# Side-chain replacements in a minibinder for an acetyltransferase

The target was an acetyltransferase from Enterobacterales.

Target sequence: MKVTITQADPFSSESQALVEKLSAELAVITGDNGKSHFNAEEIARERSLWLLARDDAGNAVGCAALRPLSTNVAEVKRMYSDRSVSGVGAALLAYLESRAKSMGYSEIRLSTRVVNQRAVAFYRRYDYAQTENYGPYCGREESICFSKKL

Starting binder sequence: MDIVTYEVMVLIVDEDGNSLTLTKRIEVSDDGVTIESRVRGRGSEEDLADAQAIASRKAAEAIEAGYAELERRRRERAAQ

Backbone model:
Amino acid sequence: MKVTITQADPFSSESQALVEKLSAELAVITGDNGKSHFNAEEIARERSLWLLARDDAGNAVGCAALRPLSTNVAEVKRMYSDRSVSGVGAALLAYLESRAKSMGYSEIRLSTRVVNQRAVAFYRRYDYAQTENYGPYCGREESICFSKKL
Amino acid sequence: MDIVTYEVMVLIVDEDGNSLTLTKRIEVSDDGVTIESRVRGRGSEEDLADAQAIASRKAAEAIEAGYAELERRRRERAAQ
Repeated sequence: MKVTITQADPFSSESQALVEKLSAELAVITGDNGKSHFNAEEIARERSLWLLARDDAGNAVGCAALRPLSTNVAEVKRMYSDRSVSGVGAALLAYLESRAKSMGYSEIRLSTRVVNQRAVAFYRRYDYAQTENYGPYCGREESICFSKKL
Repeated sequence: MDIVTYEVMVLIVDEDGNSLTLTKRIEVSDDGVTIESRVRGRGSEEDLADAQAIASRKAAEAIEAGYAELERRRRERAAQ
């Protein structure tokens, strides 16, 4: 497996197409309409990243975003990897953790749905621990939040 | 273009003497990071997943070190 991770334009059509694939996958898993809107402006702010992962052929096979939650805490959003390409999620996460640390963050947080057991197992395997639901996830039993100290 | 390269290798040996080696070659450049992984030997899906997690921790360290080295090189050129 070979994957290349680059910072990319969140407003590009390629980026938006991957976000739509994520929304569609989540809709199948959660039963929601999958119409949650990607806000590229939130990712264009300071201390933020938008990433694409590409295979050998140059096809975009994954994406992820990093944005500030506070001065010391970053949030990972829109994590998606094509299941047909092994290790893309791990590569994106390694990149995000390294860049978050160099940007001055000491902690990463993220949220997924409890029913998305593949994502839950993934984050636990990469040393994320469940934490209290935060922000828009407060009081939402369908959401599970994770954190990792950098 | 400057590229800083690292290799990470994780070897897992089970109770039966089977071994699994995961190698990652990590190339860090201003344009991004390339990660190439190879698996050799035999192991369970769980052993492969464990090897990936260990290698990922080391990959994050390598990426950080790579960007620090690229920054050092840029500063050195600007001072010439």

All structures and binding outcomes were computed, and none was tested by experiment.

## Asp47 to Thr and Ser56 to Tyr

For predicted binding, replacing binder Asp47 with Thr and Ser56 with Tyr was detrimental. On the binder's helix, Ser56 had touched only target Tyr126. Tyr56 also reached target Ala90, Leu93 and Ala94 and hydrogen-bonded to Glu97 and Lys148, while binder Ala53 lost Tyr126. Position 47 made no steady contact in either form. The richer contacts did not explain the decline, and the starting design remained the baseline.

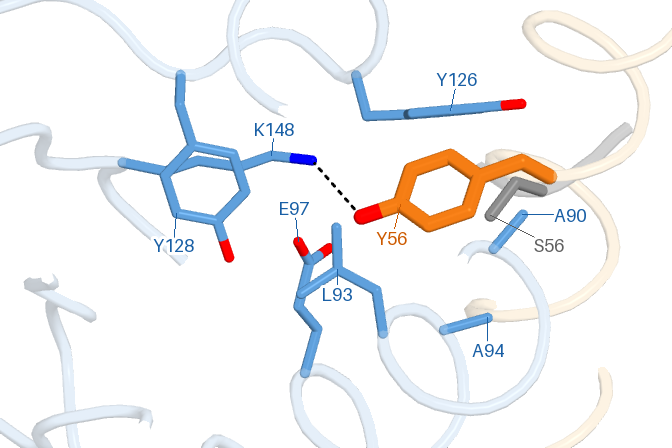
Ser56 to Tyr, with the old side chain gray, the new one orange, and target residues including Glu97 and Tyr126 blue. In every panel, a dashed line is a polar contact in that particular model; the text counts only contacts that most of the models share.

## Ala49 to Phe and Ile63 to Val

The candidate with Ala49 to Phe and Ile63 to Val was predicted to underperform the baseline by a wide margin. Helix position 49 still lay against target Arg125. Ile63 had covered target Ala94, Tyr95 and Ser98, whereas the shorter valine reached only Ser98. Neither replacement could be blamed alone, and both were dropped.

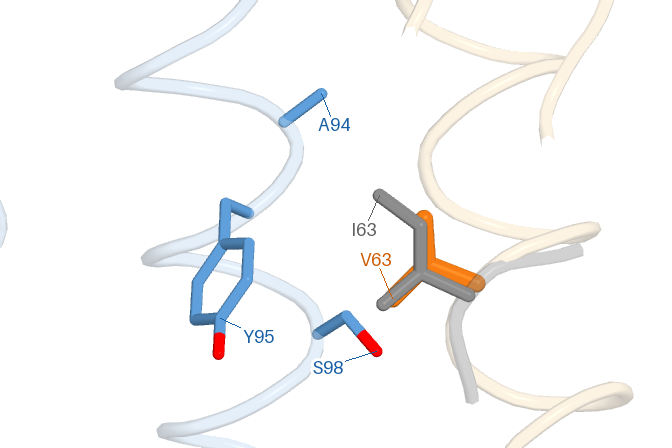
Ile63 to Val beside target Ala94, Tyr95 and Ser98.

## Ile35 to Met and Asp50 to Glu

Modeling suggested that Ile35 to Met with Asp50 to Glu scarcely affected recognition of the target. On the binder's third strand, methionine preserved isoleucine's backbone hydrogen bond to target Val3 and its nonpolar contact with Ala91. Glu50 only grazed target Arg125, where Asp50 had formed a salt bridge. The baseline stood.

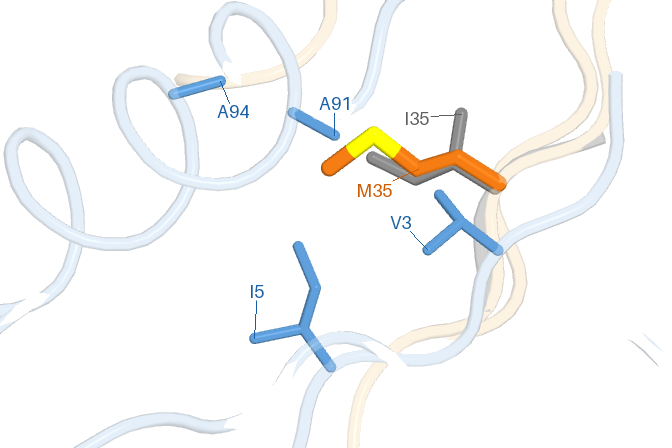
Ile35 to Met near target Val3 and Ala91.

## Ala49 to Val and Ala59 to Asn

Carrying Ala49 to Val and Ala59 to Asn, the binder was expected to attach less firmly. Both helix positions kept their partners, 49 resting on target Arg125 and 59 just brushing Ala94. The contacts offered no clear reason for the decline, and the candidate was set aside.

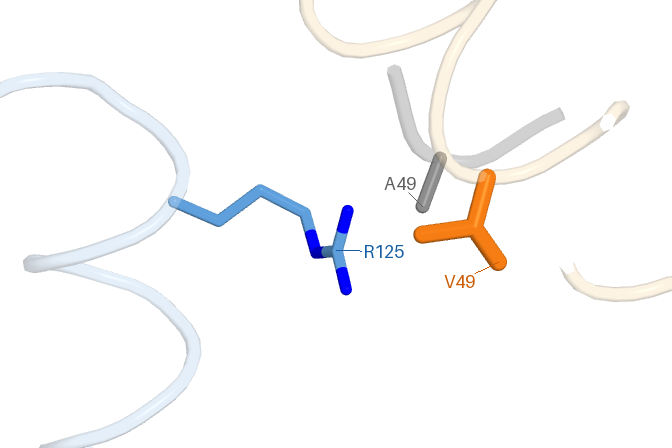
Ala49 to Val beside target Arg125.

## Ser37 to Gln and Tyr67 to Leu

The net effect of Ser37 to Gln and Tyr67 to Leu was to boost predicted binding. Gln37 kept the strand's backbone hydrogen bond to target Met1 and, being longer, also packed against that residue. On the helix, Leu67 gave up tyrosine's hydrogen bond and packing with target Tyr95, retained Arg99 and gained Ser98. Binder Val33 added contact with target Ile5, while binder Glu64 lost a backbone hydrogen bond to Ser98. The new packing may have outweighed the lost bonds. This candidate became the baseline.

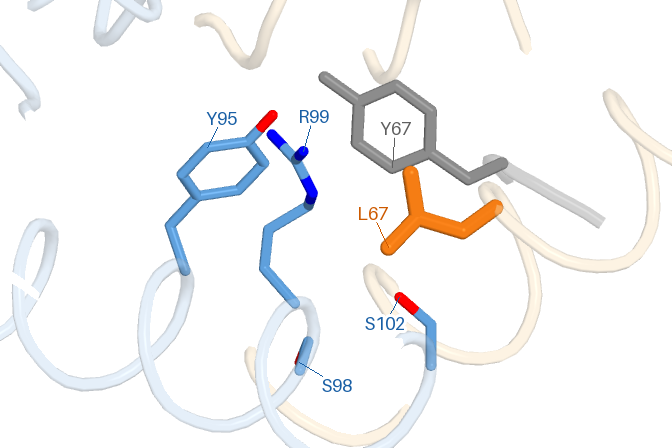
Tyr67 to Leu among target Tyr95, Ser98 and Arg99.

## Ile35 to Lys and Glu46 to Asp

As far as modeled binding went, Ile35 to Lys with Glu46 to Asp was severely detrimental. Lys35 lost the hold on target Val3 and Ala91, the shorter Asp46 lost the helix's salt bridge from that position to target Arg125, and the binder adopted a different orientation. A charge probably suited the nonpolar surroundings of position 35 poorly, although its effect was not isolated. Neither replacement was kept.

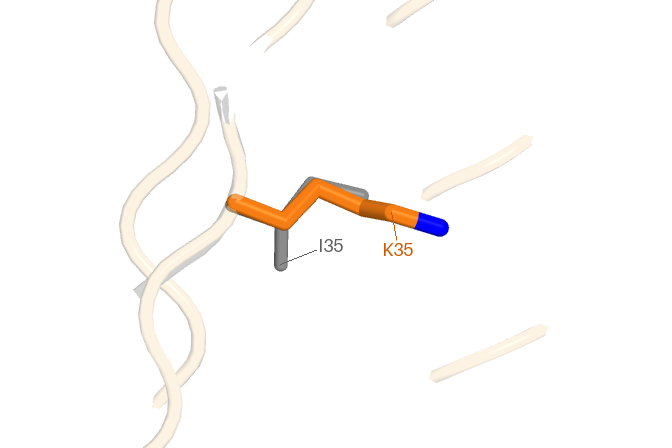
Ile35 to Lys, with the earlier binder superimposed on the candidate.

## Gln37 to Trp and Arg57 to Lys

The binder with Gln37 to Trp and Arg57 to Lys roughly matched the baseline in predicted binding. The broad indole extended the contact from target Met1 to Val3 and Gly87, but on the helix Lys57 failed to keep arginine's salt bridge to target Asp127. A gain and a loss may have canceled, and the baseline was retained.

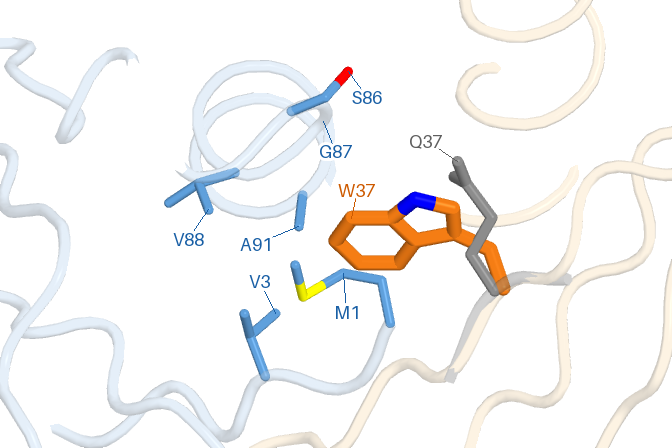
Gln37 to Trp near target Met1, Val3 and Gly87.

## Asp50 to Glu and Arg57 to Glu

The model suggested that Asp50 to Glu with Arg57 to Glu hindered recognition. Glu50 lost target Arg125, and position 57 switched its salt bridge from target Asp127 to Arg125, consistent with its reversed charge. Contacts appeared at target Ser86, while the binder's strand lost packing against target Lys2, Ile5 and Ala91. The new pairing may have pulled the binder out of position. The candidate was discarded.

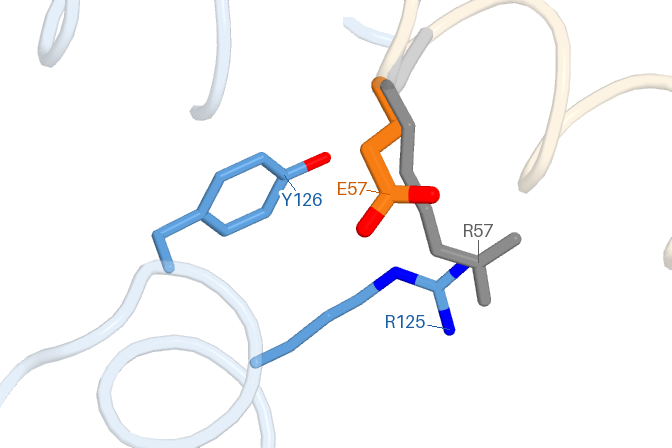
Arg57 to Glu near target Arg125 and Tyr126, with the earlier binder superimposed on the candidate.

## Ala49 to Leu and Leu67 to Phe

Carrying Ala49 to Leu and Leu67 to Phe, the binder was predicted to attach about as firmly as before. Leu49 still met target Arg125, and Phe67 exchanged target Ser98 for Tyr95 while keeping Arg99. Losses elsewhere included binder Ile63's contact with Tyr95, so the added bulk seemed merely to redistribute packing. The baseline was unchanged.

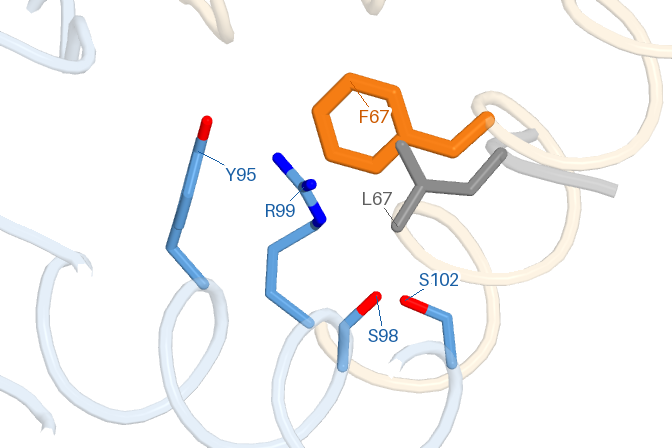
Leu67 to Phe among target Tyr95, Ser98 and Arg99.

## Ser56 to Tyr and Ala60 to Leu

What Ser56 to Tyr and Ala60 to Leu did, in essence, was boost computed binding. Tyr56 spread from target Tyr126 across Ala90, Leu93, Ala94 and Glu97, hydrogen-bonding to Glu97 and the Ala94 backbone. One helical turn away, Leu60 kept Ala94 and gained Glu97, losing a backbone hydrogen bond to target Ser98. Binder Glu46 and Asp50 gave up their salt bridges to target Arg125.

Because Tyr56 had fared poorly alongside Thr47 in the starting design, its value apparently depended on context, perhaps on the neighboring leucine. Both replacements entered the baseline.

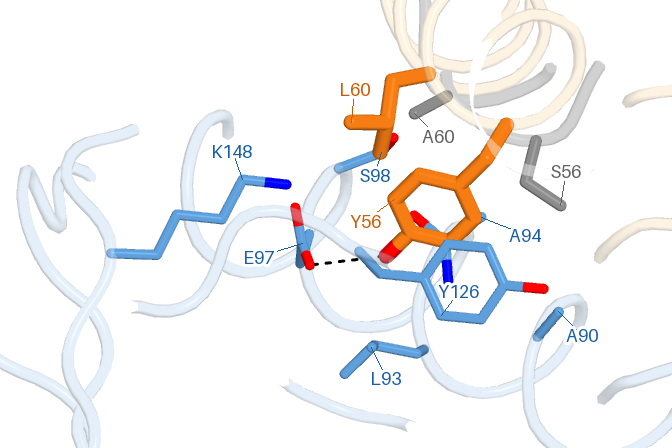
Ser56 to Tyr and Ala60 to Leu against target Leu93, Ala94, Glu97 and Tyr126.

## Gly32 to Ile and Glu36 to Trp

For predicted binding, Gly32 to Ile with Glu36 to Trp was strongly detrimental. On the strand, Gly32 had skimmed target Ile5, Thr6 and Tyr95, and Glu36 had lain against Lys2. The candidate could not be placed reliably on the target, so its contacts were unknown, and it was dropped. Added bulk may have disturbed strand pairing.

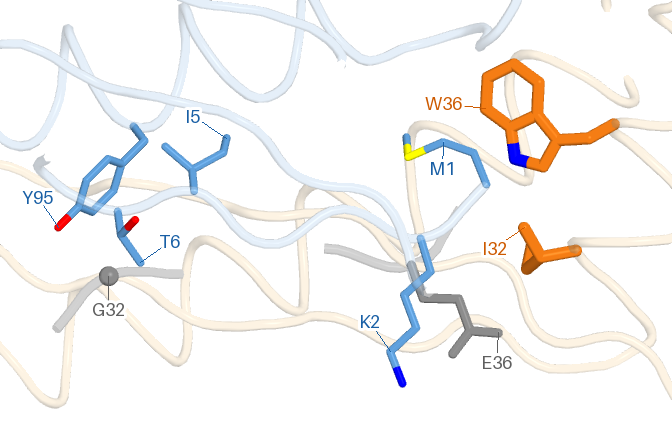
Gly32 to Ile and Glu36 to Trp, overlaid on the baseline's position near target Lys2, Ile5 and Tyr95.

## Tyr56 to His and Leu67 to Val

The binder with Tyr56 to His and Leu67 to Val fell far below the baseline in modeled binding. His56 offered only a hydrogen bond to target Tyr126 in place of tyrosine's broad contacts. Val67 added target Tyr95, but binder Leu60, Ile63 and Glu64 each lost some packing, suggesting a less well seated helix. The baseline stood.

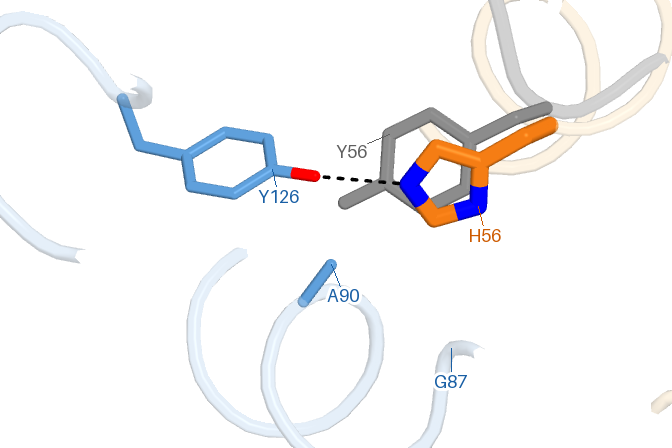
Tyr56 to His near target Ala90 and Tyr126, with the earlier binder superimposed on the candidate.

## Val33 to Tyr and Tyr56 to Phe

Modeling indicated that Val33 to Tyr with Tyr56 to Phe greatly hindered recognition. Phe56 preserved the ring's packing but lost the hydrogen bonds to target Glu97 and Ala94. On the strand, Tyr33 reached target Ala91, which binder Ile35 ceased to touch. The missing hydroxyl, crowding at position 33, or both could have been responsible. Neither replacement was retained.

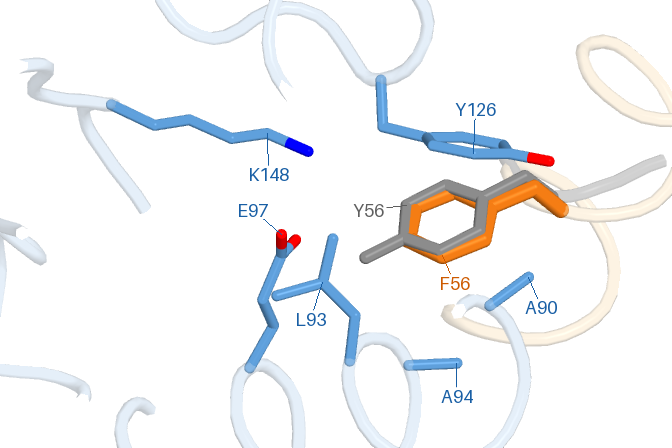
Tyr56 to Phe beside target Ala94, Glu97 and Tyr126.

## Ile35 to Arg and Glu36 to Ala

Carrying Ile35 to Arg and Glu36 to Ala, the binder was expected to attach far less firmly. The original residues had engaged target Val3, Ala91 and Lys2, but the candidate yielded no trustworthy arrangement and was rejected. As with lysine, a positive charge at position 35 was a plausible but unproven cause.

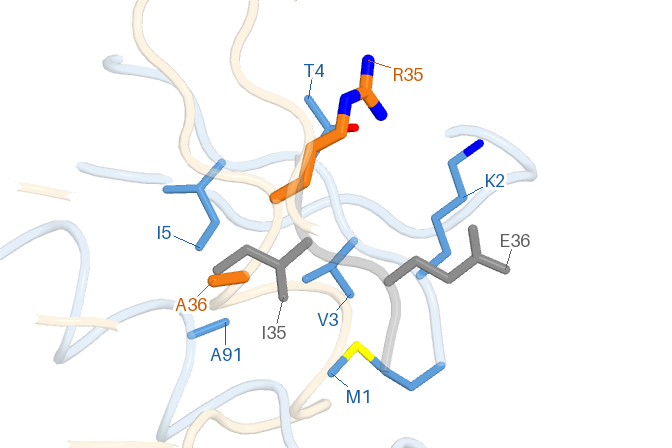
Ile35 to Arg and Glu36 to Ala, overlaid on the baseline's position near target Lys2, Val3 and Ala91.

## Ala49 to Leu and Tyr56 to Met

The net effect of Ala49 to Leu and Tyr56 to Met was to reduce predicted binding. Leu49 made fuller contact with target Arg125. Met56 gained target Ala91 but lost Leu93, Glu97 and tyrosine's hydrogen bonds, suggesting that a flexible chain substituted poorly for the phenolic ring. The baseline was kept.

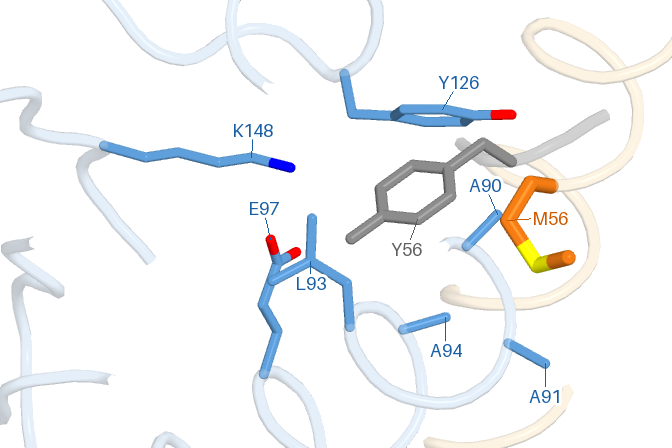
Tyr56 to Met among target Ala90, Ala91, Ala94 and Tyr126.

## Val33 to Ala and Ile63 to Val

As far as computed binding went, Val33 to Ala with Ile63 to Val was about neutral. Ala33 lost packing against target Ile5 but kept their backbone hydrogen bond, and Val63 lost target Ala94. Both still touched target Tyr95, which may explain the tolerance. The baseline remained.

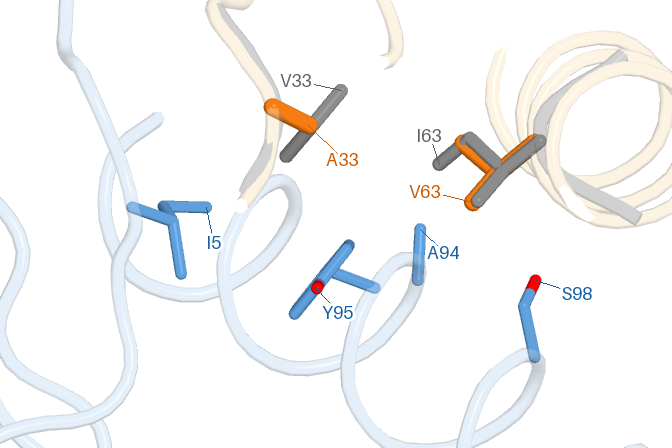
Val33 to Ala and Ile63 to Val near target Ile5, Ala94, Tyr95 and Ser98.

## What the target favored

The best design combined Ser37 to Gln, Ser56 to Tyr, Ala60 to Leu and Tyr67 to Leu, and was predicted to bind far better than the starting binder.

Final binder sequence: MDIVTYEVMVLIVDEDGNSLTLTKRIEVSDDGVTIEQRVRGRGSEEDLADAQAIAYRKALEAIEAGLAELERRRRERAAQ

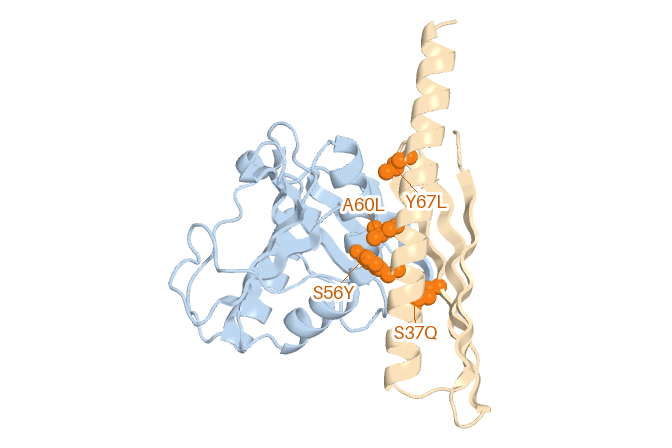
The final complex, with the target pale blue, the binder pale orange and the replaced side chains as orange spheres.

The predictions favored a binder strand, residues 33 to 37, paired through its backbone with target Met1, Val3 and Ile5. It suited a small nonpolar residue at 33, isoleucine or methionine at 35, and a side chain at 37 long enough to lie against Met1.

On the binder's helix, they favored Tyr56 together with Leu60, combining broad packing around target Ala94 with a hydrogen bond to Glu97. Aliphatic residues at binder positions 63 and 67 covered target Tyr95, Ser98 and Arg99, while binder Arg57 and Glu64 complemented the charges of target Asp127 and Lys101. Salt bridges to target Arg125 appeared dispensable, and enlarging binder Ala49 never accompanied a gain.

The predictions argued against a positive charge at binder position 35, a negative one at 57, combined bulk at 32 and 36, and exchanging Tyr56 for histidine, phenylalanine or methionine. Since replacements always came in pairs, each single-position preference remained an inference.